Side-chain changes in a nanobody designed against a Pseudomonas DUF1652 protein

The target was a DUF1652 domain-containing protein from Pseudomonas.

Target sequence: MAISPLELRHIVECGFLPMQCRCSIDERGFLSIDLVDPASGRNLVAGGISVAELSTSRAIANFIAELKTKVASSSDANIRNTA

Starting nanobody, numbered sequentially along the chain: QVQLVESGGGSVQAGGSLRLSCAASGNTFSRMNKGWFRQAPGKEREGVAALFWGSGSTYYADSVKGRFTVSLDNAKNTVYLQMNSLKPEDTALYYCAAGESSSSTYTANIFDIKYWGQGTQVTVSA

The predicted pose of the binder on its target:
Amino acid sequence: MAISPLELRHIVECGFLPMQCRCSIDERGFLSIDLVDPASGRNLVAGGISVAELSTSRAIANFIAELKTKVASSSDANIRNTA
Amino acid sequence: QVQLVESGGGSVQAGGSLRLSCAASGNTFSRMNKGWFRQAPGKEREGVAALFWGSGSTYYADSVKGRFTVSLDNAKNTVYLQMNSLKPEDTALYYCAAGESSSSTYTANIFDIKYWGQGTQVTVSA
């Protein structure tokens, strides 16, 4: 079953909850994501994701899981610049 | 170690323009992803625009596409945000950010922020 660009955006945005996800697809078929984790305040931006690579439910689920892991992992160590 | 200093914020009427600058000091800024985030009172910080180092591609939030342009002057270690056709909803504290490039199975373009500036206020009145 084909997934429309609107359906894909909704699936991705819902799949990242409770993280807030701002998701857009450009004219060339590339997806961009701005994630923010409300618990930690961490941001992550990903771009240049081909919609064609997200053509199956498995690919979409794997994509979401990988980025959730990145937000949860190394960026909360002593890497952040503090005043 | 990278230090980021924003400038160029201020007050402007709707329809106006501002250009933000972010001067980086130190070391490897040229090989980092870099960009701009903003936070209005009571809202989560959101991405505005970014430059991905490896691919040279850009990111823009839907709310600013066609109005804002991010650019880089490598010689000055400075990233800029040109903001045109400003609206009251653009009012926020604007942060410069830099981070390492990383990848996933589905993209080489991941901006995982490591350094934040202190922020510069932009206020757009009706």

All structures and binding effects described here were predicted by computer, not measured.

Step 1. Binder Phe52 to Tyr was paired with Tyr106 to His. Phe52, in CDR2, had rested on target Ala46 and Gly47. Tyr106, in CDR3, had packed against target Leu54, Ala59, Asn62 and Phe63 and hydrogen-bonded to the Ala59 backbone. The predicted binding call was a large loss. No reliable binding arrangement emerged. Both mutations added polarity at largely nonpolar contacts, so either could have been responsible.

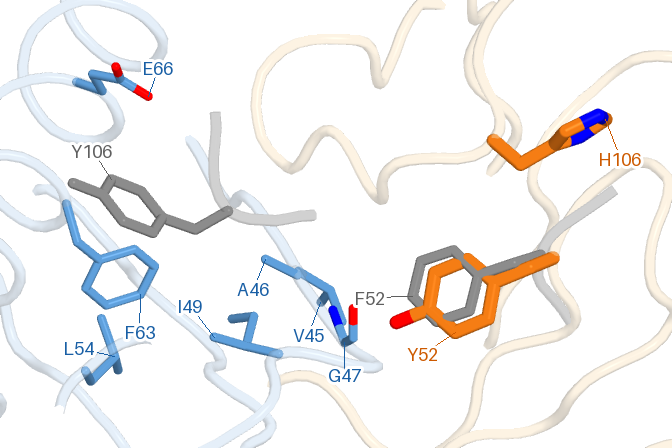
Tyr106 to His and Phe52 to Tyr, overlaid on the earlier pose near target Ala46, Gly47, Leu54 and Phe63, with old side chains gray, new ones orange and target residues blue. The close-ups each come from a single predicted structure, whose polar contacts are dashed; the description keeps to bonds found in a majority of the models.

Step 2. Binder Asp112 to Arg accompanied Ile113 to Met, both in CDR3. Asp112 had only grazed target Asn43, Lys70 and Ser74, while Ile113 had leaned on Asn43. Predicted affinity fell far below that of the current lead, still the starting design. The variant could not be placed with confidence. Arginine near target Lys70 may have introduced charge repulsion.

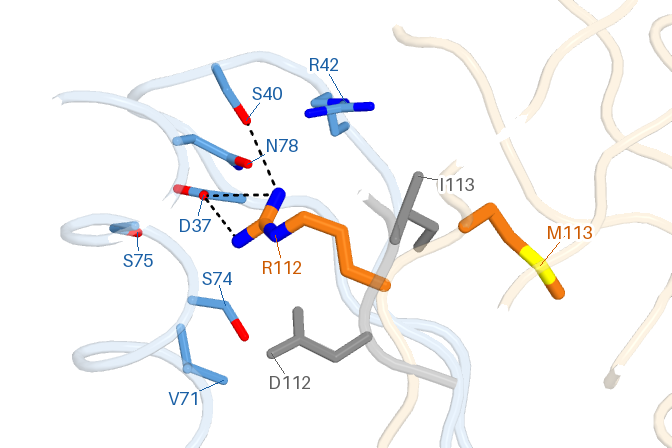
Asp112 to Arg and Ile113 to Met near target Arg42, Ser74 and Ser75.

Step 3. The CDR3 mutations were Ile110 to Arg and Lys114 to Ile. Ile110 had packed against target Leu44 and Lys70, and Lys114 against target Ile79. The variant was predicted to perform much worse than the current lead. No dependable complex was obtained. A positive charge probably sat poorly between a leucine and a lysine, although its effect was not isolated.

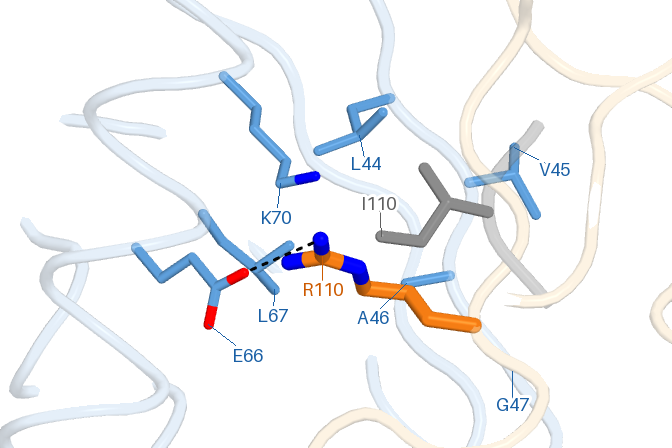
Ile110 to Arg among target Leu44, Ala46, Leu67 and Lys70.

Step 4. In CDR3, Ser102 to Leu was combined with Asp112 to Glu. Both old residues had brushed target Lys70, and Asp112 also Asn43 and Ser74. The computed call was a large loss. With the binding mode uncertain, there were no contacts to explain it.

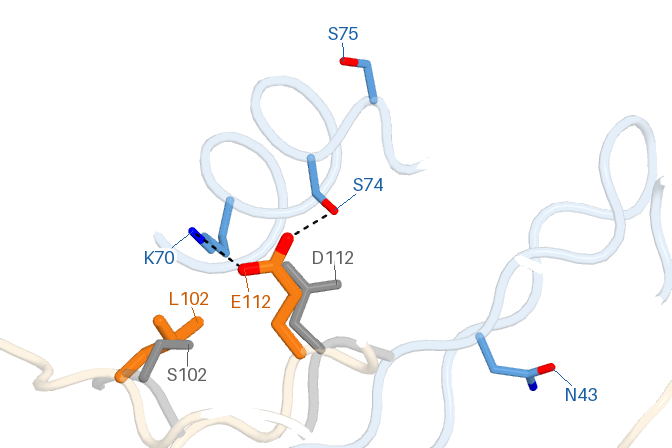
Asp112 to Glu and Ser102 to Leu near target Asn43, Lys70 and Ser74.

Step 5. Binder Asp112 to Leu came with Ile113 to Thr. Asp112 had been at the fringe of target Asn43, Lys70 and Ser74, and Ile113 against Asn43. Predicted affinity improved over the current lead, and both mutations were carried forward. Leu112 packed on target Leu44. Thr113 stayed against Asn43 and added hydrogen bonds to its backbone, while binder Ser102 gained one to target Lys70. Nonpolar packing beside backbone pairing plausibly secured the loop to this target strand, but the credit could not be divided.

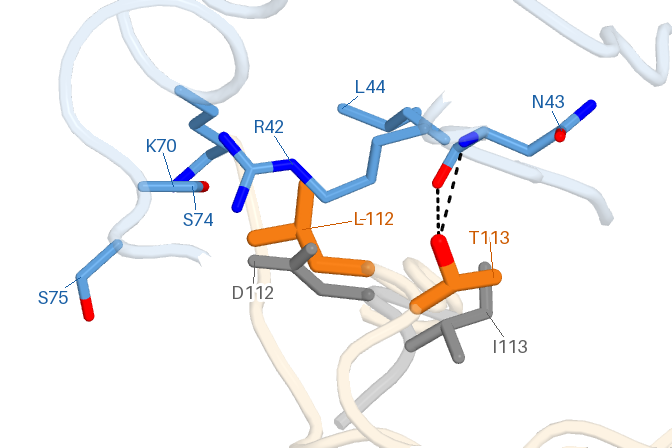
Asp112 to Leu and Ile113 to Thr beside target Asn43, Leu44 and Lys70.

Step 6. Thr107 to Ile and Lys114 to Val were made in CDR3. Thr107 had hydrogen-bonded to the target Gly47 backbone and touched Ile49. Lys114 had touched target Ala77 and paired backbones with Asn78. The variant was expected to perform far worse than the current lead. Ile107 reached target Ile49, Phe63 and Leu67, and Val114 touched Asn78, but both hydrogen bonds were gone, as was that from binder Tyr106 to target Ala59. Extra nonpolar contact apparently did not repay these losses.

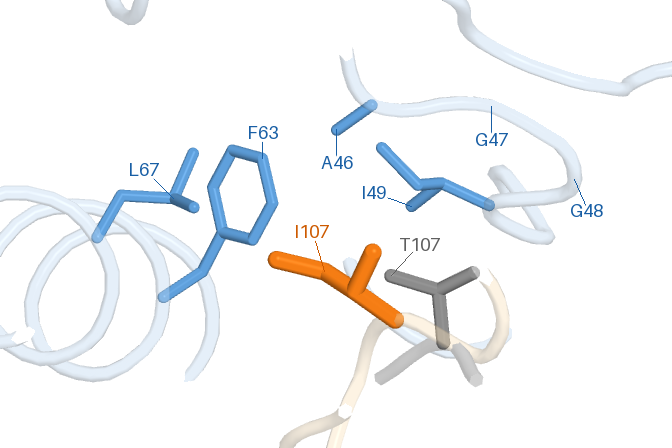
Thr107 to Ile near target Gly47, Ile49, Phe63 and Leu67.

Step 7. Binder Thr107 to Ile was next paired with Asn109 to Tyr, also in CDR3. Both old residues had hydrogen-bonded to the target Gly47 backbone, Asn109 through its own backbone. The modelled call was a large loss. Tyr109 kept its bond and packed on target Gly47 and Gly48. Ile107 again exchanged its hydrogen bond for nonpolar contacts, and binder Tyr106 again lost its bond to target Ala59. The recurrence suggested that the threonine hydroxyl helped position the loop.

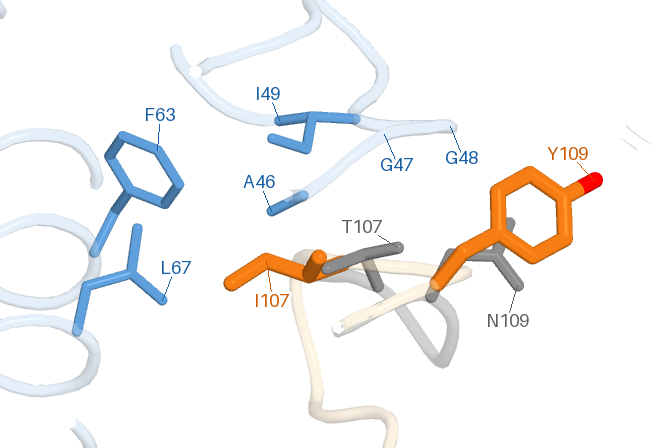
Thr107 to Ile and Asn109 to Tyr near target Gly47, Gly48, Ile49 and Phe63.

Step 8. In CDR3, Ser104 to Arg joined Tyr106 to Trp. Ser104 had hydrogen-bonded to target Glu66, and Tyr106 had lain against target Leu54, Ala59, Asn62 and Phe63. Computed affinity diminished relative to the current lead. Arg104 found no lasting partner, and Trp106 lay instead on target Glu66 and Leu67. Binder Ser102 and Ser103 lost hydrogen bonds to target Lys70. The bulkier pair probably displaced the loop along the helix.

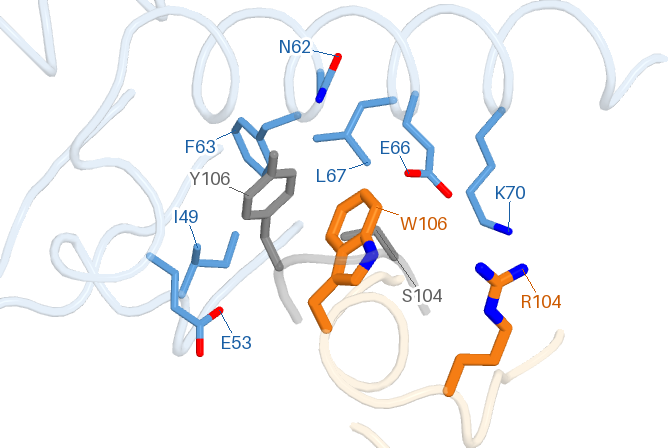
Tyr106 to Trp and Ser104 to Arg near target Phe63, Glu66 and Leu67.

Step 9. Binder Phe52 to Thr accompanied Ser103 to Ile in CDR3. Phe52 had covered target Val45, Ala46 and Gly47, and the Ser103 backbone had hydrogen-bonded to target Lys70. The variant was predicted to fare much worse than the current lead. Thr52 made no persistent contact, and Ile103 merely grazed Lys70. Threonine was probably too short to replace the ring, though the lost hydrogen bond may also have mattered.

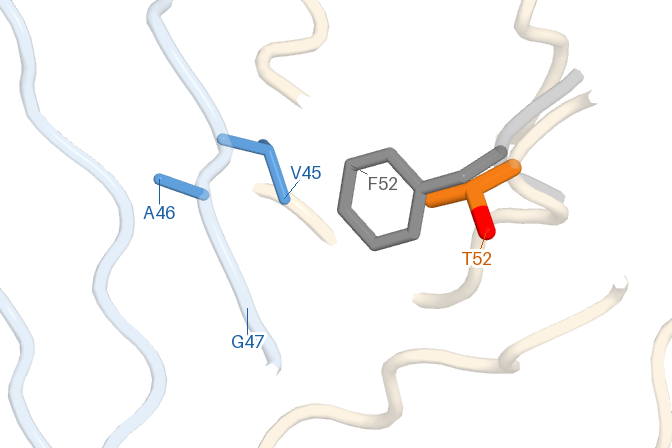
Phe52 to Thr opposite target Val45, Ala46 and Gly47.

Step 10. The binder mutations were Tyr59 to Phe, in CDR2, and Ser104 to Tyr. Tyr59 had packed on target Ser32 and Val45, and Ser104 had bonded to target Glu66. The predicted call was a large loss. Phe59 kept its contacts. Tyr104 spread over target Glu66, Leu67 and Lys70, hydrogen-bonding to the helix backbone, while binder Ile110 lost touch with Lys70. Crowding was possible, but the contacts did not clearly explain so large a drop.

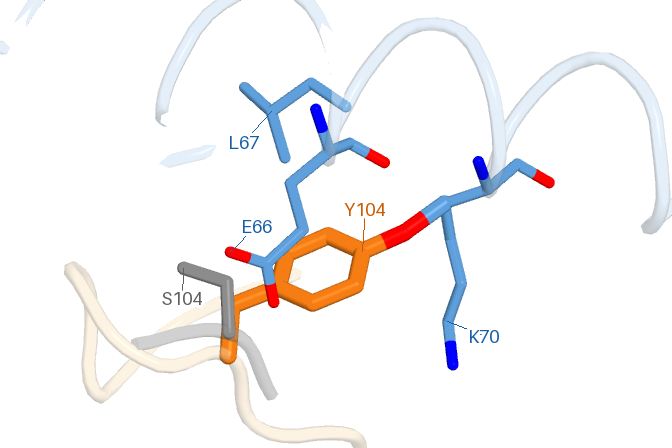
Ser104 to Tyr beside target Glu66, Leu67 and Lys70.

Step 11. Asn109 to Thr was combined with Phe111 to Pro in CDR3. The old residues had paired backbones with target Gly47 and Val45 respectively, and Phe111 had also packed on Val45. Expected affinity dropped far below the current lead's. No convincing complex was found. Proline lacks an amide hydrogen and may have interrupted the strand pairing.

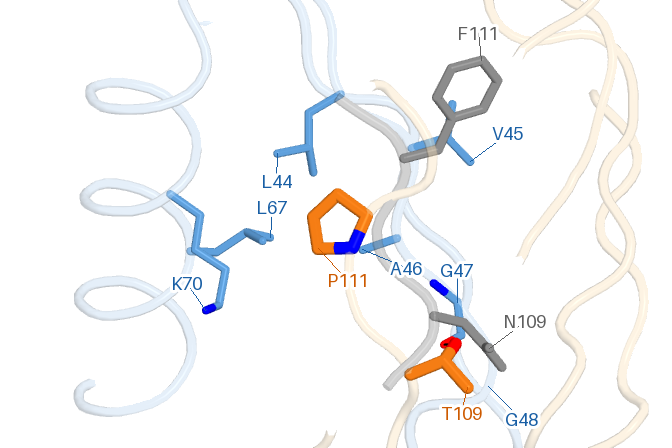
Asn109 to Thr and Phe111 to Pro along target Leu44 through Gly48.

Step 12. Binder Ser103 to Asp came with Phe111 to Trp. Their backbones had hydrogen-bonded to target Lys70 and Val45 respectively. The variant was computed to perform far worse than the current lead. Its placement was unresolved, leaving the cause open. Offering target Lys70 an opposite charge was evidently not enough in this pairing.

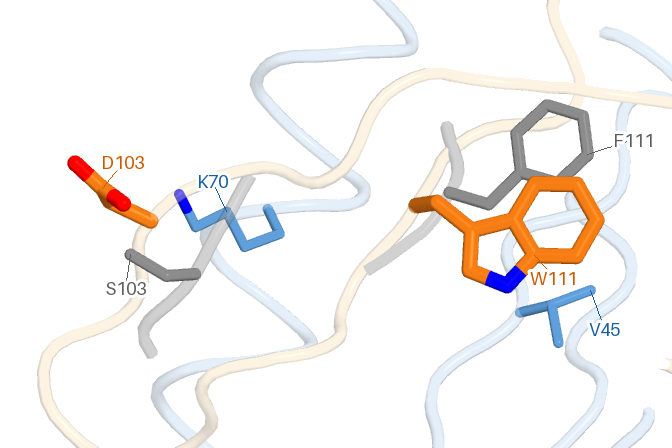
Phe111 to Trp and Ser103 to Asp near target Val45 and Lys70.

Step 13. Binder Ser103 to Arg was paired with Ile110 to Ser. Both old residues had contacted target Lys70, and Ile110 also Leu44. The modelled call was a large loss. Arg103 had no stable partner. Ser110 touched target Ala46 and hydrogen-bonded to Lys70 but left Leu44, and binder Thr105 lost its bonds to target Glu66. As in step 3, a polar residue at position 110 may have sacrificed useful nonpolar packing.

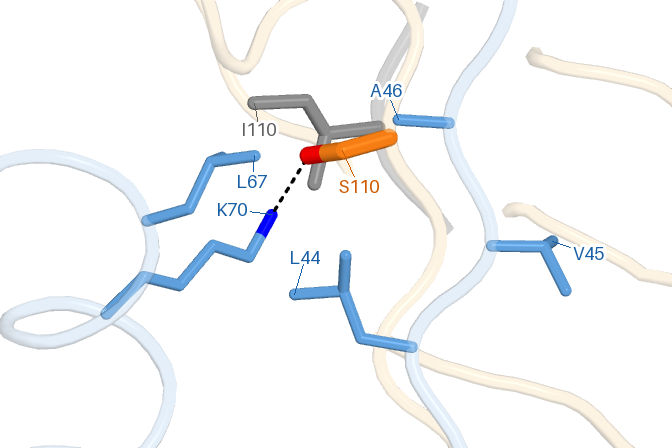
Ile110 to Ser near target Leu44, Ala46 and Lys70.

Step 14. Binder Asn109 to Tyr and Lys114 to Val were combined. Asn109 had paired backbones with target Gly47, and Lys114 with target Asn78 while touching Ala77. Predicted affinity rose above the current lead's, and both mutations were kept. The nanobody shifted on the target. Tyr109 retained its backbone bond and covered target Val45, Ala46 and Gly47, whose small side chains leave room for a ring. Val114 packed on Val45 and hydrogen-bonded through its backbone to target Asn43. Framework Glu44 and Arg45 formed salt bridges with target Arg22 and Asp34 respectively. Each mutation had earlier accompanied Thr107 to Ile, which became the likelier cause of the losses in steps 6 and 7.

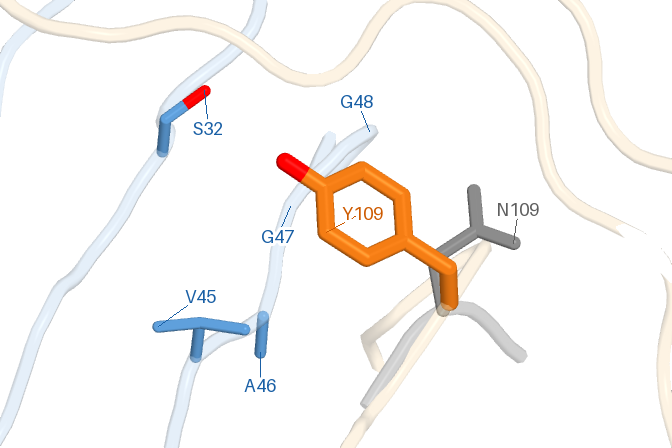
Asn109 to Tyr near target Val45, Ala46 and Gly47.

Step 15. Binder Tyr106 to Ala accompanied Leu112 to Ser. Tyr106 had packed on target Leu54, Asn62 and Phe63, and Leu112 on target Leu44, Lys70 and Ser74. The variant was predicted to perform much worse than the current lead. No trustworthy arrangement remained, probably because two substantial packing groups were removed at once.

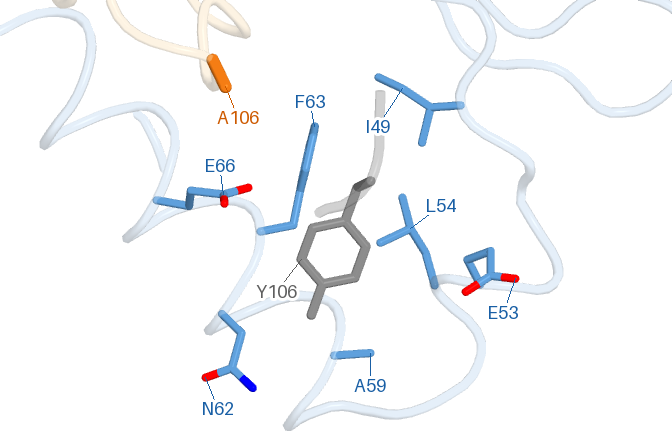
Tyr106 to Ala, overlaid on the earlier pose near target Leu54, Asn62 and Phe63.

Step 16. Binder Ser102 to Ala was made with Tyr109 to Asn. Ser102 had hydrogen-bonded to target Lys70, and Tyr109 had covered target Val45 through Gly47. The computed call was a loss. Ala102 only skimmed Lys70, and Asn109 kept just the backbone bond to Gly47. The nanobody shifted, losing both framework salt bridges gained in step 14. The ring may have supported that orientation, although the serine hydroxyl was removed with it.

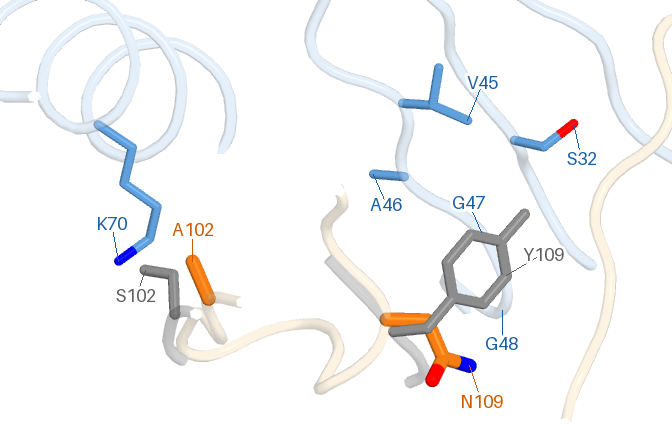
Tyr109 to Asn and Ser102 to Ala near target Val45, Gly47 and Lys70.

The best design was that of step 14, carrying Asn109 to Tyr, Asp112 to Leu, Ile113 to Thr and Lys114 to Val. It had a confidently modelled interface and was predicted to bind far better than the start.

Final sequence: QVQLVESGGGSVQAGGSLRLSCAASGNTFSRMNKGWFRQAPGKEREGVAALFWGSGSTYYADSVKGRFTVSLDNAKNTVYLQMNSLKPEDTALYYCAAGESSSSTYTAYIFLTVYWGQGTQVTVSA

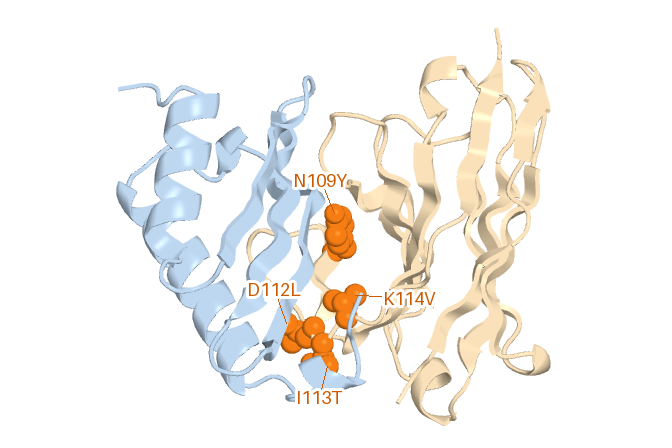
The whole final complex, with the target pale blue, the binder pale orange and side chains differing from the start as orange spheres.

The predictions favored a CDR3 that paired its backbone with the target strand at Asn43, Val45 and Gly47. Along that strand they favored an aromatic ring at binder position 109, phenylalanine at 111, aliphatic side chains at 110 and 112 against target Leu44, threonine at 113 and valine at 114 against target Val45. Toward the helix, they favored small hydroxyl residues at 102 through 105 for hydrogen bonding with target Glu66 and Lys70, tyrosine at 106 against target Leu54 and Phe63, and threonine at 107. Framework Glu44 and Arg45 complemented target Arg22 and Asp34. Because mutations came in pairs, individual preferences remained inferences, but the changes to avoid appeared to be bulk at 102 through 104, charged or small polar residues at 110 and 112, proline in the paired strand, isoleucine at 107, and replacement of Phe52 or Tyr106.